The target is a MafI family immunity protein from Actinomycetes.

Target sequence: MDAVEYTAEIKELLEESLISTPSVAVDVRDLLVAGEFSLAFDTMCSWIYEDELPISSDFYERLVRLSEDLGSHDLITLMHELVTG

Starting antibody Fv, with each chain numbered sequentially: VH: EVQLQESGPSLVKPSQTLSLTCSVTGDSFTKLMLSWIRKFPGNKLEYMGYIFGNGRAIYHPSLKSRISITRDTSKNQHYLQLSSVTTEDTATYYCANGAFKYWGEGTLVTVSA VL: DIVLTQSPATLSVTPGDSVSLSCRASQSVDIYLHWYQQKSHESPRLLIKYASTLLSGIPSRFSGSGSGTDFTLSINSVETEDFGMYFCQQRYTHVPTFGGGTKLEIK

The two are predicted to dock like this:
Amino acid sequence: MDAVEYTAEIKELLEESLISTPSVAVDVRDLLVAGEFSLAFDTMCSWIYEDELPISSDFYERLVRLSEDLGSHDLITLMHELVTG
Amino acid sequence: EVQLQESGPSLVKPSQTLSLTCSVTGDSFTKLMLSWIRKFPGNKLEYMGYIFGNGRAIYHPSLKSRISITRDTSKNQHYLQLSSVTTEDTATYYCANGAFKYWGEGTLVTVSA
Amino acid sequence: DIVLTQSPATLSVTPGDSVSLSCRASQSVDIYLHWYQQKSHESPRLLIKYASTLLSGIPSRFSGSGSGTDFTLSINSVETEDFGMYFCQQRYTHVPTFGGGTKLEIK
């Protein structure tokens, strides 16, 4: 996957997430514009985990796929506990 | 369970660098990502900065020229350095997670000649 | 910077009284306002997130309300363990800021 595809997918995941705090969403988008894809992904996932936001199994599988190329394997493993439904 | 504990010297002289450690225990990704906050005499709280999962940090603009936040993931420790301190940097220093749900116990640092 | 003004600075009450603590923001922070308790010699404890969402393990006598610029923390029937400092915090902007605090003390 290339950088354009990662950017589009992280934007989709951010929009689908329960992240509502504006400063977090702005930070993730700014990092994507700056080409900091791994940091943007980490920031999004960190907030979801720290605020204990529920995620679907499809959402989680997309996080796992992205993490294989972007990193953050330990965090993504922990996020499995947030899966609902 | 997450446990955070600040450590470092309680007394620092003006113009020196204040150096603190936050030790993290428990199954939590606060081992990767953490905030630093301080409380001044008179109960004013100030956010200082945050370190992301990839090790990069962001800082409060007023501190940006003299602050450094780093970590050592093999030791489960985060570090705060604040250079060129004055007596106005006297405060209780806390580490906390990004959502400010888990806080360390805090450590008082006095800057005095 | 968004300035948060808490009032009153000190509130002296008898256990069993019900109280309201005010936090006013210098500009709208929507619902991105959080409340913390800090007792003497302890670290801050998050009570309420997003203006009104009570954290797990916090007694139901605590509640929060408001949006925009005006926010209230209410304690129904204050208990002796509730005395201490209460801070509001905004996370609407990239740099979180805190209010100056309200001290809840025994009359």
């Amino acid at each position: 996957m290339d950088a354009v595809e990662y950017t589009a997918e992280i934007k989709e995941l951010l929009e689908e997430s329960l992240i509502s705090t504006p400063s977090v969403a702005v930070d993730v988008r700014d990092l994507l514009v700056a080409g900091e894809f791994s940091l943007a992904f980490d920031t999004m996932c960190s907030w979801i985990y720290e605020d204990e936001l529920p995620i679907s199994s499809d959402f989680y599988e997309r996080l796992v796929r992205l993490s294989e190329d972007l990193g953050s394997h330990d965090l993504i493993t922990l996020m499995h506990e947030l899966v609902t439904g | 369970e997450v446990q955070l504990q600040e450590s470092g010297p309680s007394l620092v002289k003006p113009s020196q660098t204040l150096s603190l450690t936050c030790s993290v225990t428990g199954d939590s990704f606060t081992k990767l990502m953490l905030s630093w906050i301080r409380k001044f005499p008179g109960n004013k709280l100030e956010y200082m900065g945050y370190i992301f999962g990839n090790g990069r940090a962001i800082y409060h603009p007023s501190l940006k020229s003299r602050i450094s936040i780093t970590r050592d993931t093999s030791k489960n420790q985060h570090y705060l350095q604040l250079s060129s301190v004055t007596t106005e940097d006297t405060a209780t220093y806390y580490c906390a997670n990004g959502a400010f749900k888990y806080w360390g116990e805090g450590t008082l640092v006095t800057v005095s000649a | 910077d968004i300035v948060l003004t808490q009032s009153p600075a000190t509130l002296s009450v008898t256990p069993g009284d019900s109280v309201s603590l005010s936090c006013r923001a210098s500009q709208s922070v929507d619902i991105y306002l959080h409340w913390y308790q800090q007792k003497s010699h302890e670290s801050p404890r998050l009570l309420i997130k997003y203006a009104s969402t009570l954290l797990s393990g916090i007694p139901s006598r605590f509640s929060g309300s408001g949006s925009g610029t005006d926010f209230t923390l209410s304690i129904n029937s204050v208990e002796t363990e509730d005395f201490g400092m209460y801070f509001c915090q905004q996370r609407y902007t990239h740099v979180p800021t805190f209010g100056g605090g309200t001290k809840l003390e025994i009359k």

All structures and binding effects described here are computed predictions, and none has been measured.

## Trial 1: heavy 99

With heavy A99R in CDR-H3, the modelled interface improves. Alanine contacts only target E50, partly through a backbone hydrogen bond. Arginine forms salt bridges with target E52 and E81, hydrogen-bonds to the Y49 backbone and packs against Y49, E50 and E52. A long, positive side chain plausibly suits this acidic surface, although the pose also shifts, bringing heavy L32 against target L75 and L78. This variant becomes the template for further replacements.

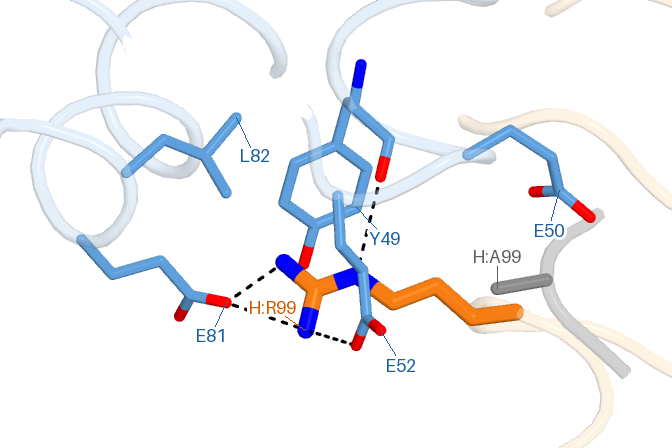
Heavy A99R near target Y49, E50, E52 and E81, with the old side chain gray, the new one orange and target residues blue. Here and below, any dashes link polar atoms that lie close in one sampled model; the text goes by what most predictions agree on, which may be fewer bonds.

## Trial 2: light 93

Light T93S in CDR-L3 leaves the modelled interface essentially unchanged. Threonine only grazes target T21, and serine only grazes target S23, so the lost methyl group probably has little to do. The template keeps threonine.

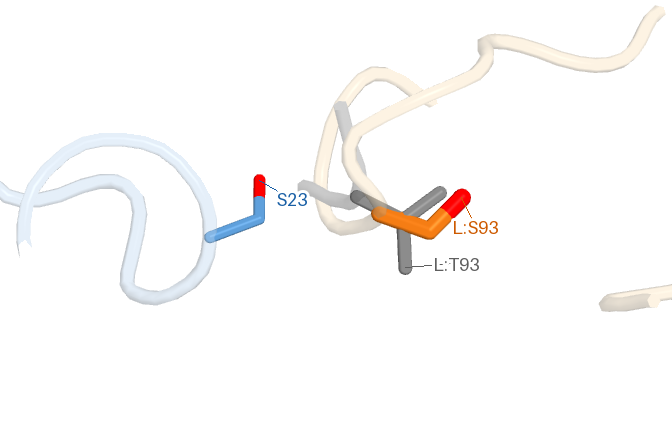
Light T93S beside target S23.

## Trial 3: heavy 33 and light 92

When heavy M33N and light Y92D are combined, the modelled interface deteriorates sharply. In the template, the CDR-H1 methionine rests on target W47 and E50, and the CDR-L3 tyrosine hydrogen-bonds through its backbone to target T21. The variant cannot be placed reliably, so its contacts are unknown. Losing nonpolar packing or adding negative charge against an acidic target could each be responsible. Neither replacement is kept.

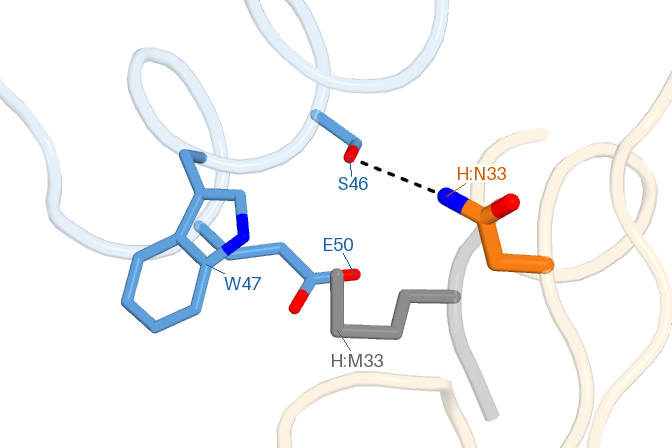
Heavy M33N with target S46, W47 and E50.

## Trial 4: light 94

Light H94F makes the modelled interface deteriorate. The CDR-L3 histidine packs against target S23 and hydrogen-bonds to it, whereas phenylalanine, with no polar ring atoms, lies against target V24 and W47. Heavy M33 also loses its packing on target W47 and E50. The new nonpolar contact apparently does not make up for these losses, and histidine stays.

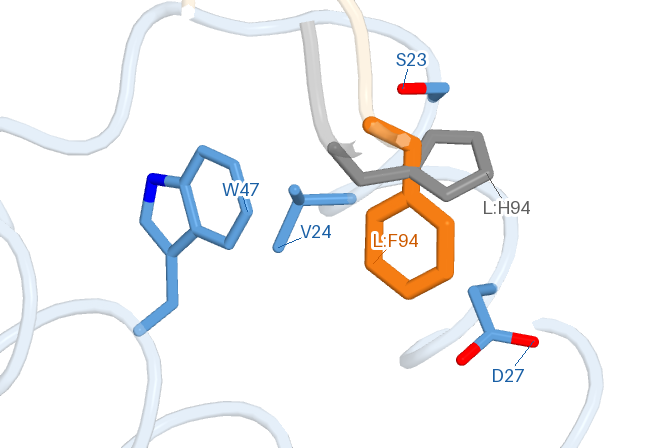
Light H94F among target S23, V24, D27 and W47.

## Trial 5: heavy 56

After heavy R56Y in CDR-H2, the modelled interface deteriorates. Arginine makes a salt bridge with target D27 and a hydrogen bond to T43, while tyrosine only packs against target L39. A neutral ring cannot supply the charge pairing, which likely explains the result. The template is unchanged.

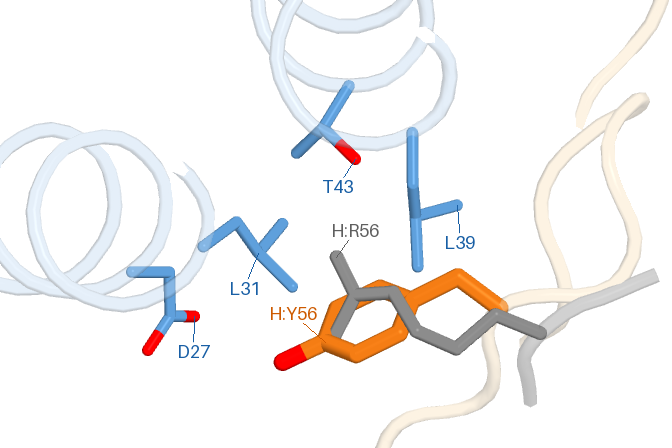
Heavy R56Y with target D27, L31, L39 and T43.

## Trial 6: heavy 99 and light 91

Heavy R99A with light R91T causes the modelled interface to deteriorate severely. The first replacement removes the arginine paired with target E52 and E81. The second removes a CDR-L3 arginine that forms salt bridges with target E50 and D51. No dependable pose emerges. Stripping both positive charges from this acidic patch is a plausible cause, and both arginines stay in the template.

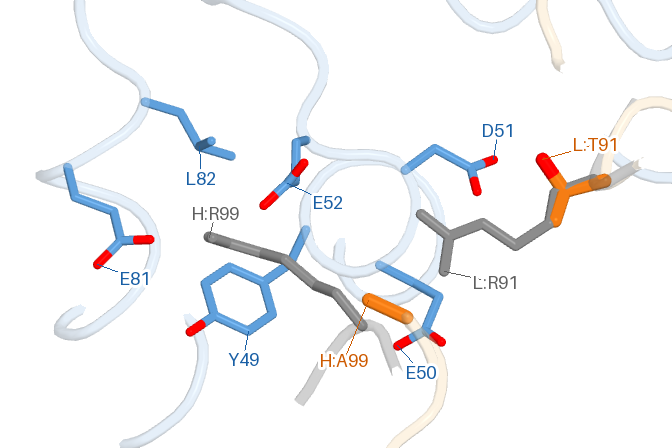
Heavy R99A and light R91T, overlaid on the earlier pose, near target E50, D51, E52 and E81.

## Trial 7: heavy 31

The replacement heavy K31R in CDR-H1 improves the modelled interface. Lysine merely packs against target D74. Arginine forms salt bridges with target D42 and D74 and lies against L75 and L78, which heavy L32 no longer contacts. Since the charge is the same, the gain probably comes from the longer reach and broader hydrogen-bonding surface of the guanidinium group. R31 joins the template.

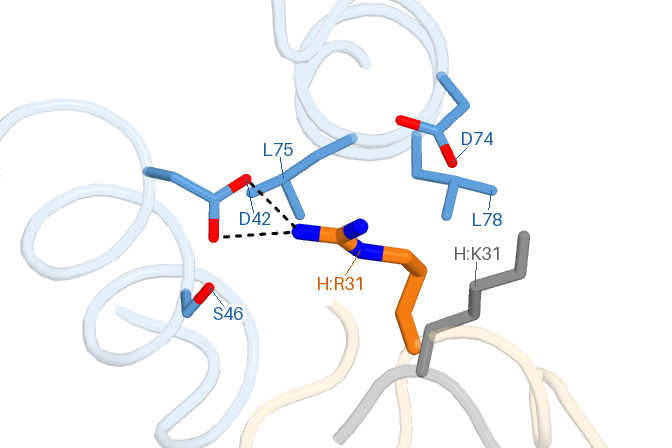
Heavy K31R with target D42, D74, L75 and L78.

## Trial 8: heavy 31 and 33

With heavy R31N and heavy M33L together, the modelled interface deteriorates greatly. Asparagine keeps no stable contact where arginine bridged target D42 and D74. Leucine only brushes target S46 and W47, on which methionine packed. The pose shifts, and heavy Y50 and F52 both leave target W47. Either replacement could contribute, and both are discarded.

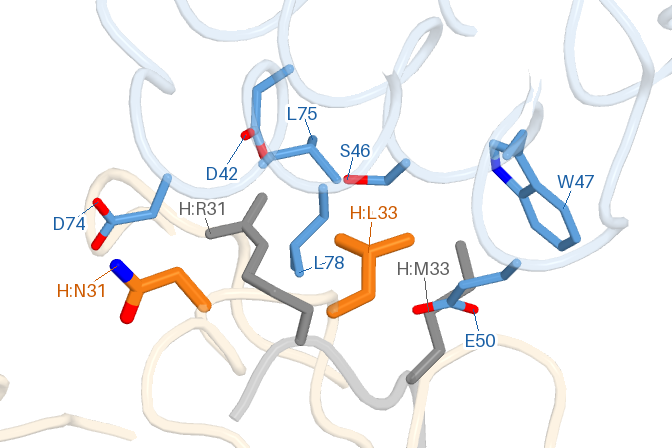
Heavy R31N and M33L near target D42, S46, W47 and D74.

## Trial 9: heavy 56

Heavy R56Y is tried on the template that now carries heavy R31, and the modelled interface deteriorates sharply. Arginine here packs against target L31 and L39 as well as bonding to D27 and T43. Tyrosine holds no lasting contact, which suggests that it replaces neither role. Arginine is retained.

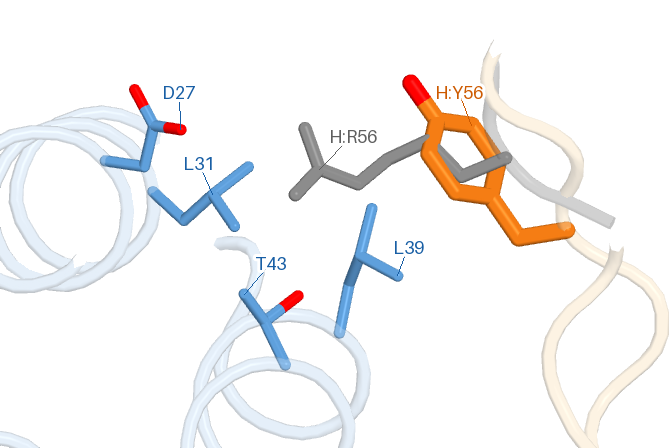
Heavy R56Y beside target D27, L31, L39 and T43.

## Trial 10: heavy 33 and light 32

When heavy M33I is paired with light Y32H, the modelled interface improves. Isoleucine packs against target S46, W47 and E50, just as methionine does. In CDR-L1, histidine preserves tyrosine's hydrogen bond to the target S20 backbone and its packing along S20, T21 and P22. The unchanged contacts do not explain the gain, and neither replacement can be credited alone. Both enter the template.

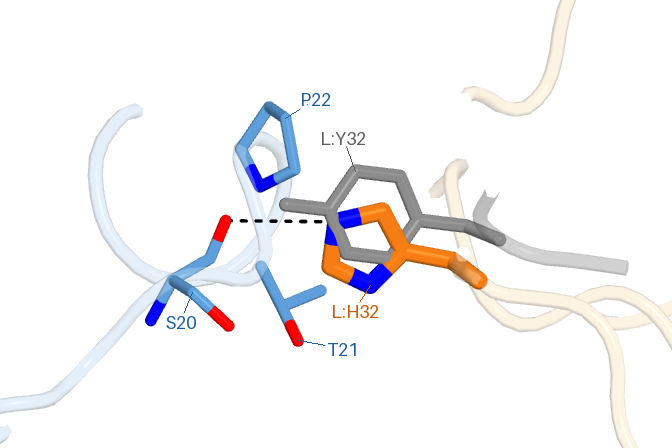
Light Y32H against target S20, T21 and P22.

## Trial 11: heavy 56

On the updated template, heavy R56Y makes the modelled interface deteriorate markedly. Tyrosine keeps the packing on target L39 but loses the bonds to D27 and T43. Heavy R31 also loses its salt bridges with target D42 and D74, so R56 may help hold other loops in position. The replacement is dropped.

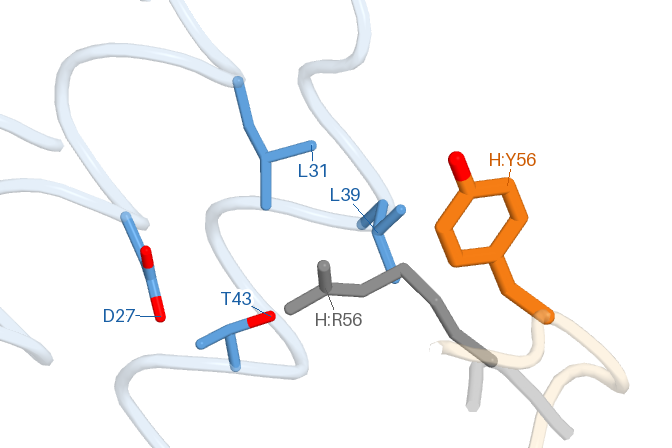
Heavy R56Y near target D27, L31, L39 and T43.

## Trial 12: heavy 30 and light 91

Heavy T30S with light R91S improves the modelled interface. In CDR-H1, threonine has no stable contact and serine just reaches target L78. Light R91 by now only skims target T21, S23 and D51, having lost its earlier salt bridges, and serine skims T21 and S23. Elsewhere, heavy R31 gains packing on target Y49, while heavy R99 loses a backbone hydrogen bond to target E50. The light-chain arginine appears dispensable in this pose, but these small changes do not clearly account for the gain. Both serines are carried forward.

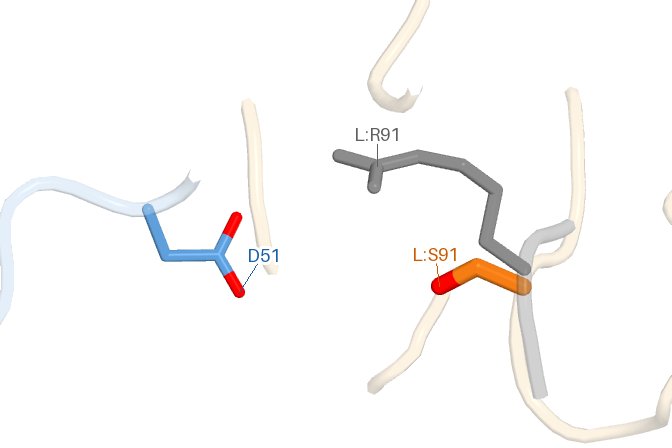
Light R91S beside target D51.

## Trial 13: heavy 32 and 52

Under heavy L32Y and heavy F52L, the modelled interface deteriorates severely. At position 32 in CDR-H1, tyrosine trades leucine's faint contact with target E50 for packing on L75. In CDR-H2, phenylalanine covers target T43, S46 and W47, but leucine reaches only T43. Heavy R31 also loses target D42, and heavy R56 its hydrogen bond to target T43. The missing ring is a plausible cause, though the added bulk at 32 may also matter. Neither replacement is adopted.

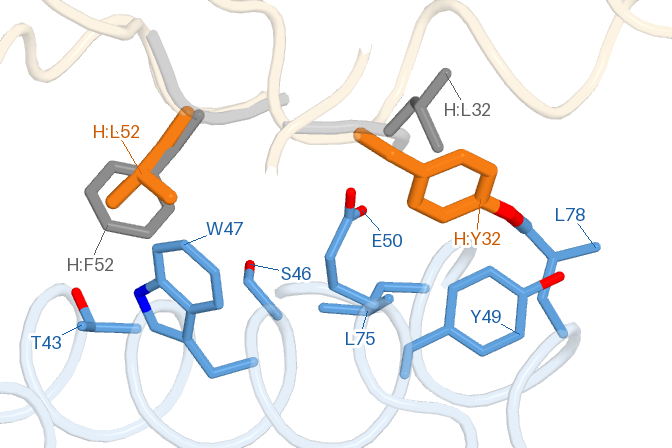
Heavy F52L and L32Y with target T43, S46, W47, E50 and L75.

## Trial 14: heavy 56 and light 32

Combining heavy R56Y with light H32N makes the modelled interface deteriorate greatly. Tyrosine gives up target D27, L31 and T43, keeping only L39. The smaller asparagine loses histidine's hydrogen bond to the target S20 backbone and scarcely meets S20, T21 and P22. Because R56Y is unfavorable alone, the cost of H32N is uncertain. The template stands.

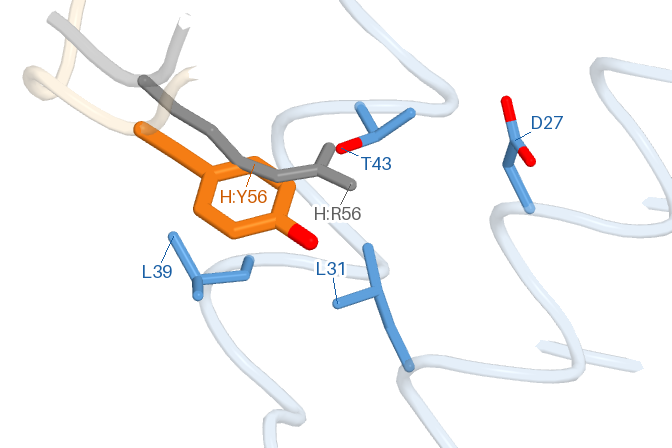
Heavy R56Y among target D27, L31, L39 and T43.

## Trial 15: heavy 56

With heavy R56Y alone on the same template, the modelled interface deteriorates sharply. Tyrosine contacts only target L39, without arginine's bonds to D27 and T43. Heavy R31 loses target D42, and heavy I33 its backbone hydrogen bond to target E50. The previous trial's outcome therefore need not depend on light H32N. Arginine remains.

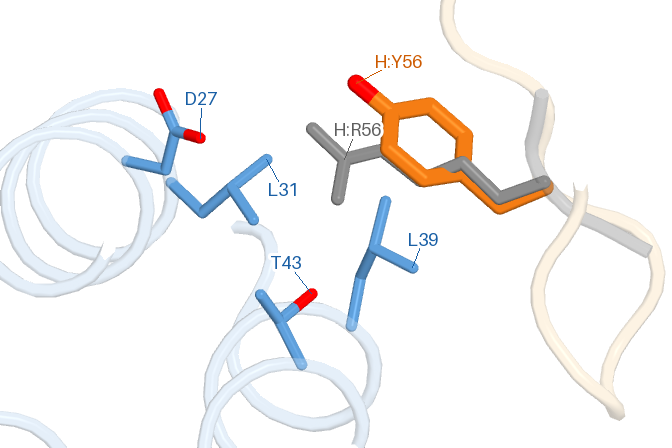
Heavy R56Y shown with target D27, L31, L39 and T43.

## The resulting design

The best design is the template from trial 12, carrying heavy T30S, K31R, M33I and A99R with light Y32H and R91S. Its modelled interface is greatly improved over the start and is predicted with confidence.

Final sequence: VH: EVQLQESGPSLVKPSQTLSLTCSVTGDSFSRLILSWIRKFPGNKLEYMGYIFGNGRAIYHPSLKSRISITRDTSKNQHYLQLSSVTTEDTATYYCANGRFKYWGEGTLVTVSA VL: DIVLTQSPATLSVTPGDSVSLSCRASQSVDIHLHWYQQKSHESPRLLIKYASTLLSGIPSRFSGSGSGTDFTLSINSVETEDFGMYFCQQSYTHVPTFGGGTKLEIK

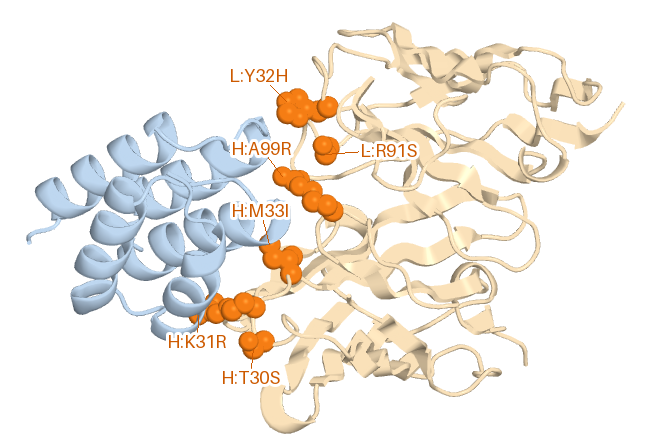
The whole final complex, with the target pale blue, the binder pale orange and side chains that differ from the start as orange spheres.

## What the target favors

The predictions favor arginines that reach the acidic residues of this largely helical site. Heavy R31 pairs with target D42 and D74, where lysine does less well, and heavy R56 pairs with target D27 and hydrogen-bonds to T43. Heavy R99 finishes against target T21, W47 and D51, so its partners depend on the pose. Charge seems useful only where it engages a partner, since light 91 accepts serine once its salt bridges have gone.

Around target W47, the favored side chains are nonpolar or aromatic: isoleucine at heavy 33, tyrosine at heavy 50 and phenylalanine at heavy 52. Heavy N54 hydrogen-bonds to target D42, while heavy N97 and the backbones of heavy I33 and G98 do so to target E50. The light chain covers target S20 to S23, favoring a hydrogen-bonding ring at 32, with tyrosine at 92 and histidine at 94.

The predictions argue most consistently against tyrosine at heavy 56, and also against phenylalanine at light 94. Asparagine at heavy 31, heavy 33 or light 32, leucine at heavy 33 or 52, tyrosine at heavy 32, threonine at light 91 and aspartate at light 92 all appear in unfavorable pairs, so the case against each is less certain.